User: The target is a pole remodelling regulatory diguanylate cyclase from Methanosarcinaceae, possibly just one domain of it.

Target sequence: MTERNLDLEILKLIEEHPEISDSVIADNLSVPEELVKARITSFQDTREKILIADDDPEALTSLSKVLEAENYSLAGASDGFTALEAVKSQRPDLVLLDLKLPGIDGFEVCKKLKSDPLCRHVPVMLLSSKDEPGVRIEGFETGAEDFIVKPVNPLELKTRIRMILRRNWA

Starting nanobody: QVQLVESGGGLVQAGGSLRLSCVVSGSISIHNRMGWYRQAPGKQRELVAAIFSGGTTGYVDSVKGRFTISKDNAKKTVYLQMNSLKPEDTADYFCNLNDMERVLGQVWGQGTQVTVSS

Here is the predicted structure of the unmutated complex.
């Protein structure tokens, strides 16, 4: 059972039985109660969600610290295949996408996201270890909304993310 | 706590086949990617194949058509079927989990050695 299907079945049971307990839901769907609780908690999370696609543990730790302090919900992907799937399954409001990823590189990931009607609305910010005109041009040609050079300055990151996310509010 | 245990490596002649297994113990989120990486001596570790909880798969070009990743949810086991093996496939093969709901969501197995002789 996929998480999408599990979520739909949980919502159906709640809709049909508004006072239903997590344990009764778990029994009905033959899944652990802890899993039902986790899915319900996820439905109630209203924080903006950022997917971080990077395979470097030090970068992930650094980015997580900054973004958690800003009260974002975070998801992760450590390779290009996972980054593509995670946009569909985690439904982030923004993707931070490292250019150097195992499997599929970040440029190709961005191209694939922007060519998919279901994903193309999700803004992508590219992360690069190089600040070269050719790299920036290629990044924007893939449809990325922004580009940041590593090592990432926390204030720059927070400001650029806020600018992208606030565009849809005006 | 999640643990990954690989098996099925060994010595095989070029053109031969092997099937790797990865047994998963512990609790994992429904949004996960299981995968196989490999690392040849003196080279960087590279992703080979990935399978998602919903059954979607992905392969790097160097193994497309030769390798197949699959899973058995009841046995909590992920497989890598490797056909038409070449000497350049010689490497340590590692099972890897990526929990997409966590930023630091990777878990690694200890690896299993595959040697393809000419």
């Amino acid at each position: 059972m996929t998480e999408r299907n599990l979520d739909l079945e949980i919502l159906k049971l709640i809709e049909e039985h508004p006072e239903i307990s997590d344990s009764v839901i778990a029994d009905n769907l033959s899944v652990p109660e802890e899993l039902v609780k986790a899915r319900i908690t996820s439905f109630q999370d209203t924080r903006e969600k950022i997917l971080i696609a990077d395979d470097d543990p030090e970068a992930l730790t650094s980015l997580s610290k900054v973004l958690e302090a800003e009260n974002y919900s975070l998801a992760g992907a450590s390779d290009g295949f996972t980054a593509l799937e995670a946009v569909k399954s985690q439904r982030p409001d923004l993707v931070l996408l490292d250019l150097k990823l195992p499997g599929i590189d970040g440029f190709e990931v961005c191209k694939k996201l922007k060519s998919d009607p279901l994903c193309r609305h999700v803004p992508v910010m590219l992360l690069s270890s190089k600040d070269e005109p050719g790299v920036r041009i290629e990044g924007f040609e893939t449809g990325a909304e922004d580009f940041i050079v590593k090592p990432v300055n926390p204030l720059e990151l927070k400001t650029r993310i806020r600018m992208i996310l606030r565009r849809n509010w005006a | 706590q999640v643990q990954l245990v690989e098996s099925g490596g060994g010595l095989v002649q070029a053109g031969g086949s092997l099937r790797l297994s990865c047994v998963v113990s512990g609790s994992i989120s429904i949004h996960n990617r299981m995968g196989w990486y490999r690392q040849a001596p003196g080279k960087q570790r590279e992703l080979v194949a990935a399978i998602f909880s919903g059954g979607t798969t992905g392969y790097v070009d160097s193994v497309k058509g030769r390798f197949t990743i699959s899973k058995d949810n009841a046995k909590k086991t992920v497989y890598l079927q490797m056909n038409s093996l070449k000497p350049e496939d010689t490497a340590d093969y590692f099972c890897n989990l990526n929990d997409m709901e966590r930023v630091l969501g990777q878990v690694w197995g200890q690896g299993t050695q595959v040697t393809v002789s000419s």

Where does this binder sit?

Model: It is modelled against the target's strand and loop around Gly76, Ser78 and Asp79, the following helix bearing Phe81, Thr82 and Glu85, and a hydrophobic patch of Ile52, Leu60 and Leu74. Numbering is sequential along each chain, with no antibody scheme. Every structure and change in binding here is computed rather than measured. Each candidate is made from, and compared with, the parent sequence, meaning the best design so far.

User: Would I30G/G58F count as an affinity-maturing change?

Model: No, it sharply erodes predicted affinity. In the binder, Ile30 of CDR1 has no lasting target contact, and Gly58 of CDR2 only grazes the target's Phe81. The candidate cannot be placed reliably, so its contacts are unknown. A floppier CDR1 or crowding by the new ring could be responsible.

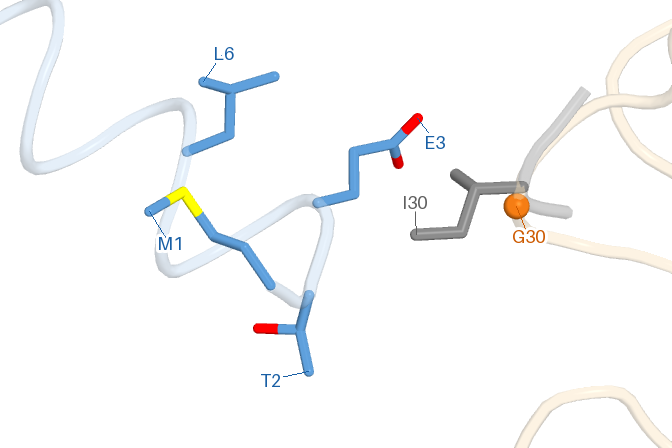
I30G is shown near target Met1, Thr2, Glu3 and Leu6, with the old side chain gray, the new residue orange and the target's residues blue. Here and below, any dashes link polar atoms that lie close in one sampled model; the discussion ignores those that don't recur across predictions.

User: Can N98Q/E101S be regarded as beneficial for engaging the target?

Model: Yes, the predicted benefit is large, and this becomes the parent sequence. In CDR3, Asn98 hydrogen-bonds to target Ser78; the longer Gln98 keeps the bond to its backbone and also rests against target Ala77. Binder position 101 stays peripheral while shedding its charge. Elsewhere, binder His31 trades contact with target Ser89 for a hydrogen bond to Gln90. Glutamine's reach may help, but neither mutation is tested alone.

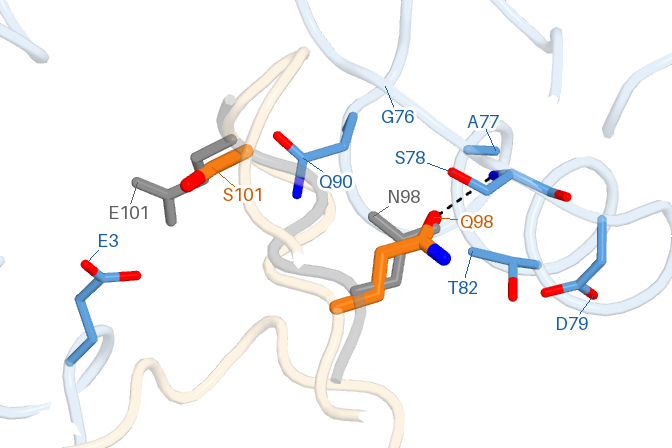
N98Q/E101S is shown with target residues including Ala77, Ser78 and Gln90.

User: What happens to binding when the binder carries H31K/Q106L?

Model: Binding is predicted to deteriorate greatly. Binder His31 hydrogen-bonds to target Gln90, and binder Gln106, in CDR3, to target Ser78. Lysine has a different reach, and leucine's side chain cannot hydrogen-bond, so both links may suffer, though there is no dependable pose to confirm it.

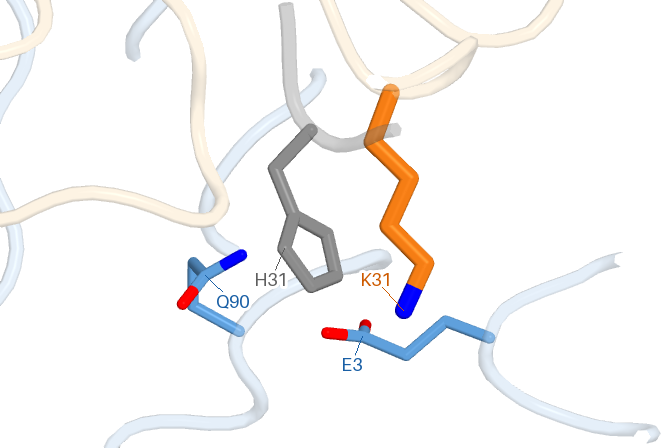
H31K is overlaid on the earlier design's pose, near target Glu3 and Gln90.

User: Does the M100I candidate outperform the parent sequence?

Model: No, it is predicted to underperform. Met100, in CDR3, pairs backbone to backbone with target Gly76 and lies against Thr82, Glu85 and Ala86 on the target helix. Isoleucine keeps the backbone bond but exchanges the Glu85 contact for Gln90. Its branched shape probably follows the helix less well than flexible methionine.

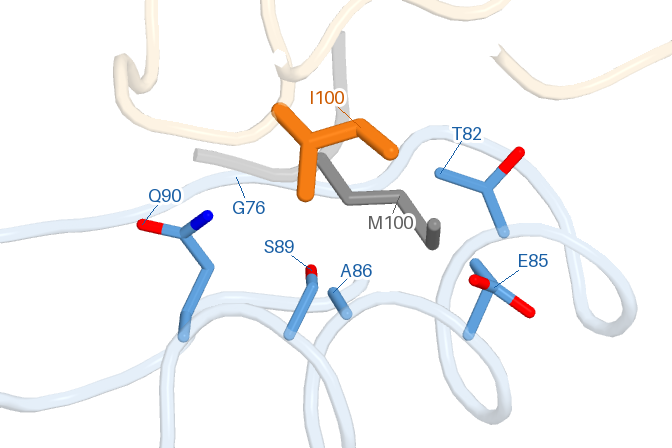
M100I is shown with target Gly76, Thr82, Glu85, Ala86 and Gln90.

User: Might R33N/Y59W make this a weaker binder?

Model: Yes, a much weaker one in the prediction. Arg33, in CDR1, forms a salt bridge with target Asp79, while Tyr59, in CDR2, brushes target Phe81. The candidate adopts a different pose, with its Asn33 at target Phe140 and Ala144 and its Trp59 on target Pro133. Losing the charge pair may unseat the binder, although tryptophan could contribute.

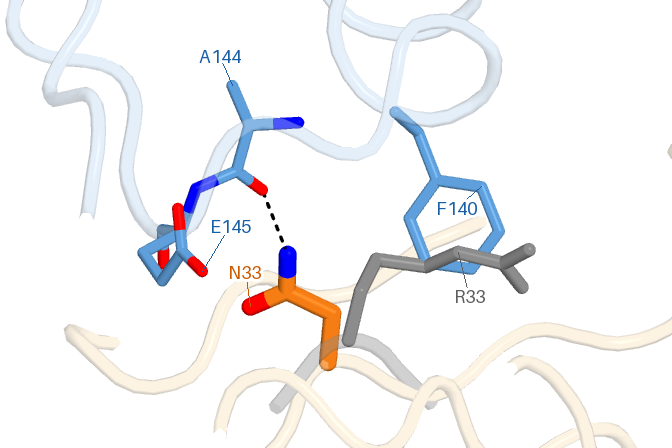
R33N is shown near target Phe140, Ala144 and Glu145, with the old binder overlaid on the new pose.

User: Does G54D render the binder less effective?

Model: No, it is predicted to bind more effectively, and the mutation is carried forward. Gly54, in CDR2, has no persistent target contact. Aspartate there sits near target Glu85, a pairing of like charges that would normally repel. Binder Thr56 now meets Glu85, while binder Gln106 loses its bond to target Ser78. The contacts do not readily explain the gain; perhaps replacing glycine steadies the loop.

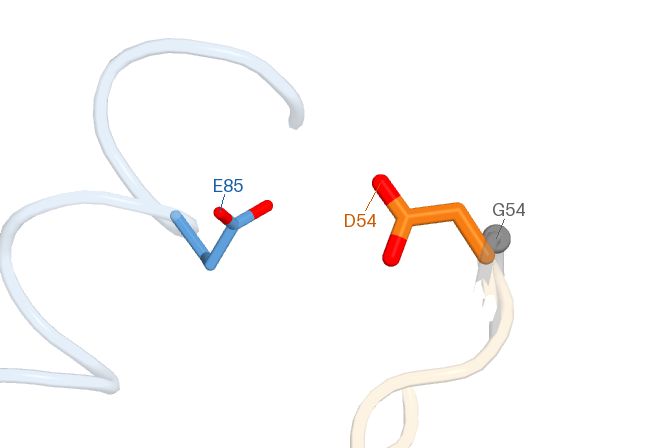
G54D is shown beside target Glu85.

User: Would F52Y/L104N mature affinity?

Model: No, predicted affinity falls steeply. Phe52, in CDR2, lies across target Phe81, Thr82 and Glu85. Tyrosine adds hydrogen bonds to Thr82 but leaves Glu85 as the pose shifts. In CDR3, Leu104 rests on target Leu60, whereas asparagine only skims target Thr61. The new bonds apparently fail to compensate for the altered fit, and either mutation could be the cause.

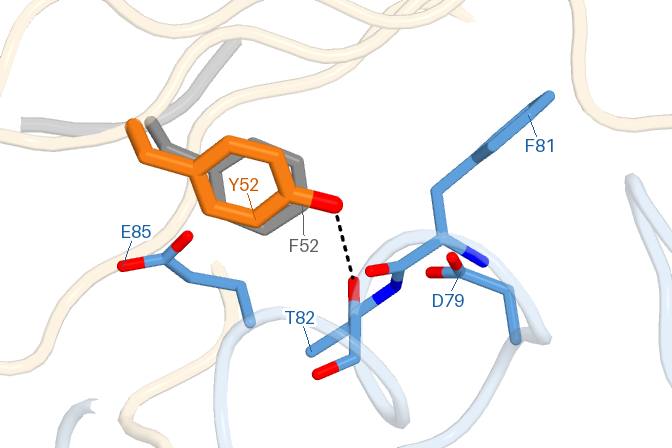
F52Y is shown with target Asp79, Phe81, Thr82 and Glu85.

User: Is G58E/L104I beneficial for engagement?

Model: No, it is predicted to be inconsequential, so the parent sequence stays. Binder Glu58 leans on target Phe81, which glycine hardly reaches, and binder position 104 moves from target Leu60 to Thr61. Binder Val103 gains contact with target Ile52 and Ala75, but binder Thr56 leaves target Glu85. Gains and losses may cancel.

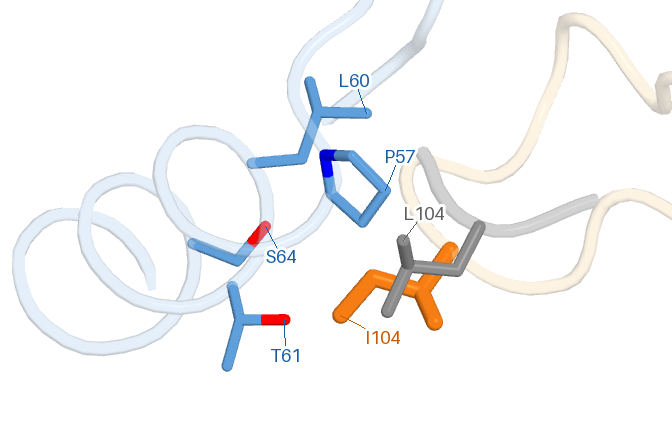
L104I is shown with target Pro57, Leu60, Thr61 and Ser64.

User: How does binding respond to N32S/L104G?

Model: Predicted binding improves, and both mutations join the parent sequence. Position 32, in CDR1, makes no stable target contact before or after, and glycine at binder position 104 gives up leucine's contact with target Leu60. Contacts therefore do not account for the improvement. Either mutation might let its loop settle more comfortably.

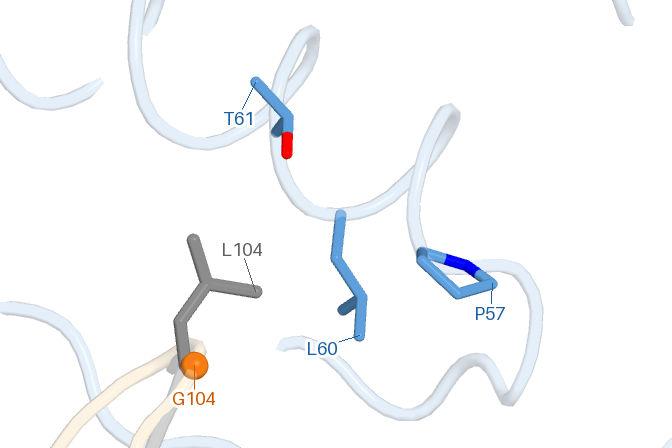
L104G is shown with target Pro57, Leu60 and Thr61.

User: Does M100S bind better than the parent sequence?

Model: No, it is expected to bind less well. Binder Met100 spans target Thr82, Glu85, Ala86 and Gln90. Serine retains the backbone bond to target Gly76 and hydrogen-bonds to Gln90, but the packing disappears, as does binder Arg102's backbone bond to Gly76. Together with isoleucine's result, this suggests that the helix suits a long, flexible, nonpolar side chain.

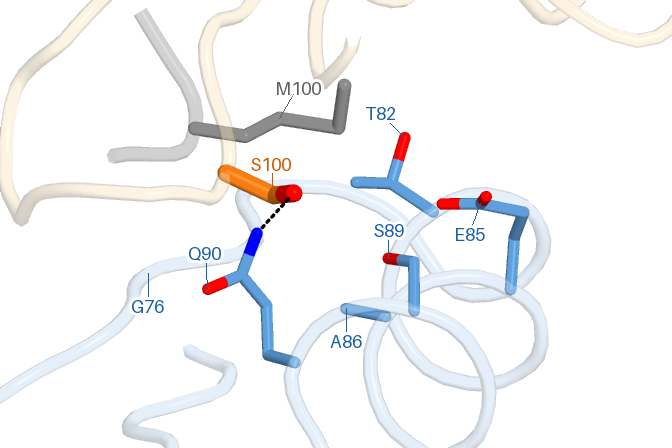
M100S is shown with target Gly76, Thr82, Glu85, Ala86 and Gln90.

User: Is the binder weaker with G58T/V103T?

Model: Yes, it is predicted to be far weaker. Val103, in CDR3, nestles against target Ile52, Leu60 and Leu74. Threonine is similar in size but polar, and merely grazes target Gly76. Binder position 58 loses its faint contact with target Phe81, and as the pose shifts, binder Phe52 also comes off that ring. A hydroxyl plausibly suits the hydrophobic patch poorly, though G58T may share the blame.

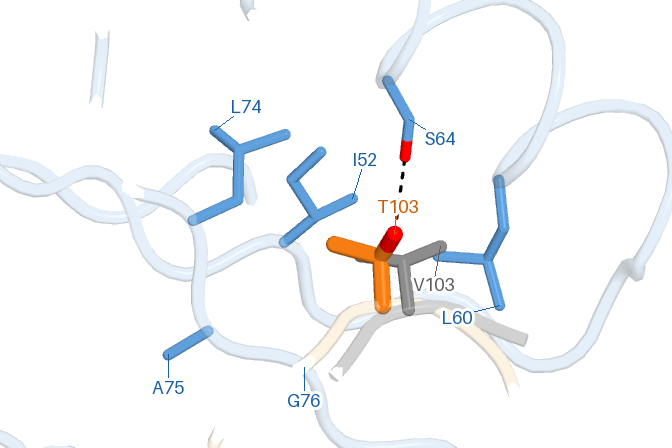
V103T is shown with target Ile52, Leu60, Leu74 and Gly76.

User: Does F52L/Y59D make binding less effective?

Model: Yes, less effective by prediction. Leucine at binder position 52 keeps phenylalanine's contacts with target Phe81 and Glu85 but misses Thr82. Binder Asp59, like tyrosine, scarcely meets Phe81. Binder Ser53 gains a hydrogen bond to Glu85, while binder Arg102 loses its backbone link to target Gly76. A flat ring may cover the helix better, though the added charge could also matter.

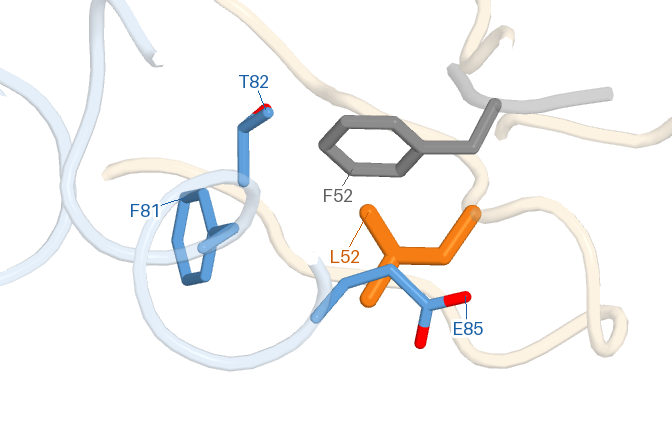
F52L is shown with target Phe81, Thr82 and Glu85.

User: Would F52A/Y59G be considered affinity-maturing?

Model: No, it erodes computed affinity severely. Where binder Phe52 covers target Phe81, Thr82 and Glu85, alanine only brushes Glu85. Binder position 59 remains marginal to Phe81, and binder Gln98 leaves target Ala77. Removing the ring at 52 probably costs useful packing, while glycine at 59 might loosen the binder itself.

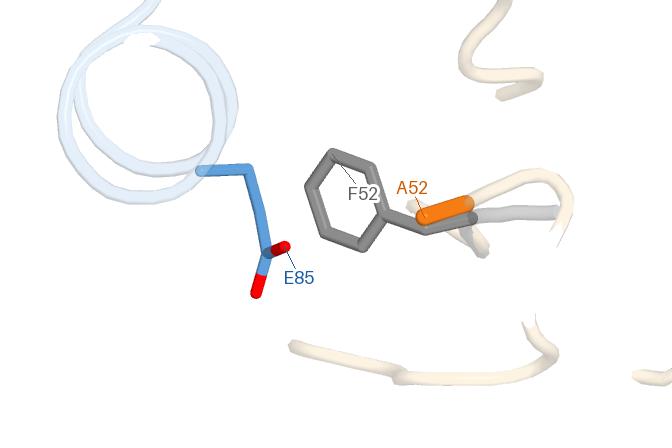
F52A is shown near target Glu85, with the old binder overlaid on the new pose.

User: Can R33H/V103Q be called beneficial?

Model: No, it is predicted to be highly detrimental, and no trustworthy pose emerges. Histidine is shorter than binder Arg33 and mostly neutral, making it an unlikely salt-bridge partner for target Asp79. Glutamine puts a polar amide where binder Val103 meets the target's hydrophobic patch. Either change could account for the loss.

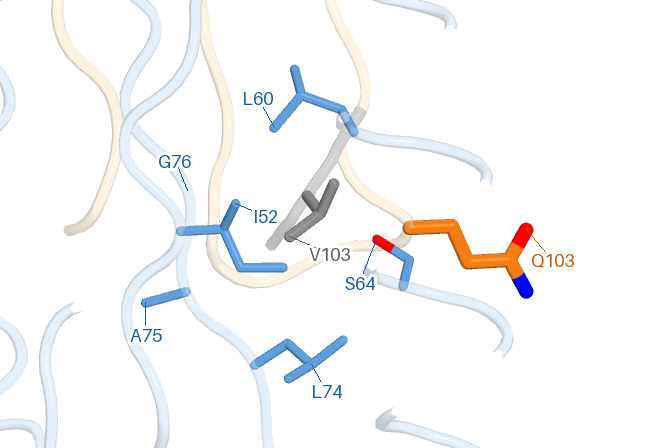
V103Q is overlaid on the earlier design's pose, near target Ile52, Leu60 and Leu74.

User: What happens to binding with G58L?

Model: Modelled binding deteriorates greatly. Binder Leu58 presses on target Phe81, which glycine only skims, and the framework gains contacts through Val60 with target Phe81 and Leu47 with target Gly103. These additions do not explain the loss. Size alone is also an incomplete explanation, since glutamate here is tolerated alongside L104I.

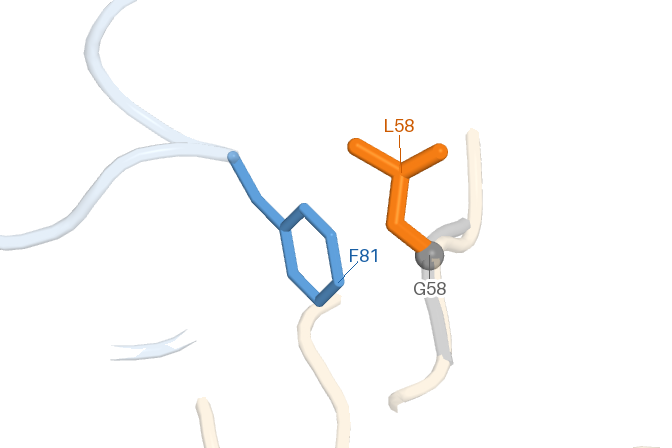
G58L is shown beside target Phe81, with the old binder overlaid on the new pose.

User: Does Y59L/M100I outperform the parent sequence?

Model: No, it underperforms in the prediction. Binder position 59 hardly touches target Phe81 with either side chain. Binder Ile100 keeps the backbone bond to target Gly76 but again lacks methionine's contact with target Glu85. Since M100I is unfavorable alone, it may be enough to explain this result.

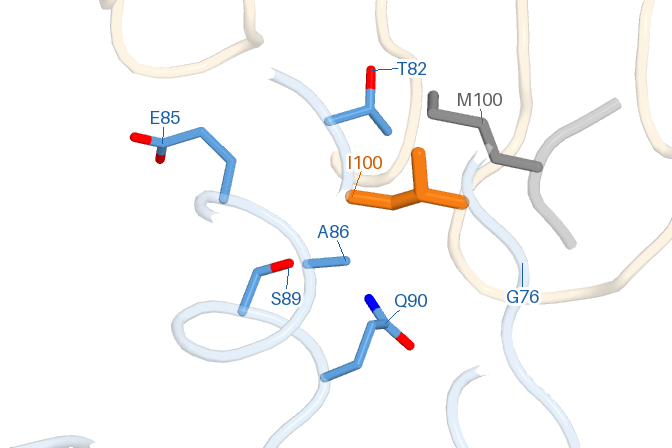
M100I is shown among target Gly76, Thr82, Glu85, Ala86 and Gln90.

User: Might S101G make this a weaker binder?

Model: Yes, it is expected to be weaker. Both serine and glycine at this CDR3 position only graze target Leu74, Ala75 and Gln90, but the neighboring binder Met100 loses its contact with Gln90. Glycine may give too much freedom to the backbone that positions the methionine.

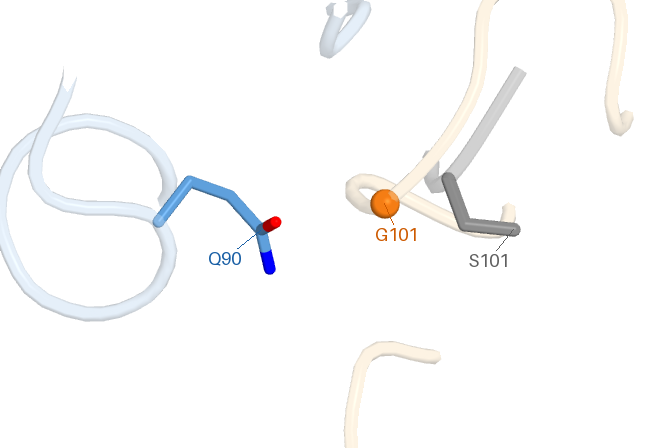
S101G is shown near target Gln90.

User: Which design comes out best overall?

Model: The one carrying N32S/G54D/N98Q/E101S/L104G. It is predicted to bind far better than the starting nanobody, and its interface is modelled with confidence.

Final sequence: QVQLVESGGGLVQAGGSLRLSCVVSGSISIHSRMGWYRQAPGKQRELVAAIFSDGTTGYVDSVKGRFTISKDNAKKTVYLQMNSLKPEDTADYFCNLQDMSRVGGQVWGQGTQVTVSS

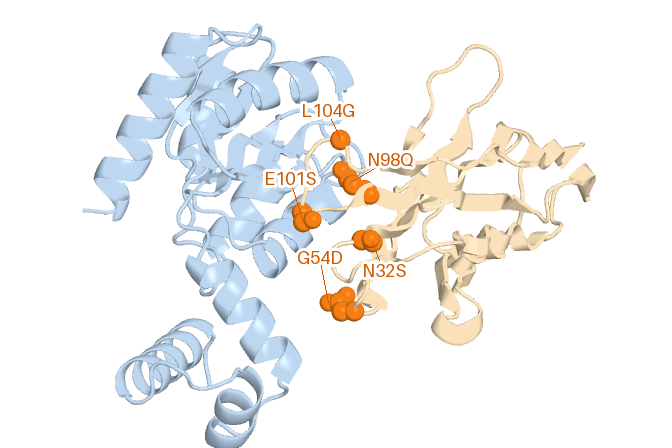
The whole final complex is shown with the target pale blue, the binder pale orange and the side chains that differ from the start as orange spheres.

User: What does this target want from a binder?

Model: The predictions favor a CDR3 that pairs its backbone with target Gly76, through binder Met100 and Arg102. Methionine's long, flexible side chain suits the target helix better than isoleucine or serine. They also favor binder Gln98 at target Ala77 and Ser78, together with binder Ser101.

Paired mutations suggest, less directly, keeping the binder's nonpolar Val103 against target Ile52, Leu60 and Leu74, its positive Arg33 opposite target Asp79, its aromatic Phe52 over target Phe81, Thr82 and Glu85, and its hydrogen-bonding His31 at target Gln90. Binder Asp54 and the Ser32 and Gly104 combination are favored too, for reasons the contacts leave open.

In the binder, the predictions argue against polar side chains at 103, shrinking or hydroxylating the ring at 52, removing the charge at 33, glycine at 101 and leucine at 58, where glycine remains the safest choice. Extra contacts alone do not ensure better predicted binding at this site.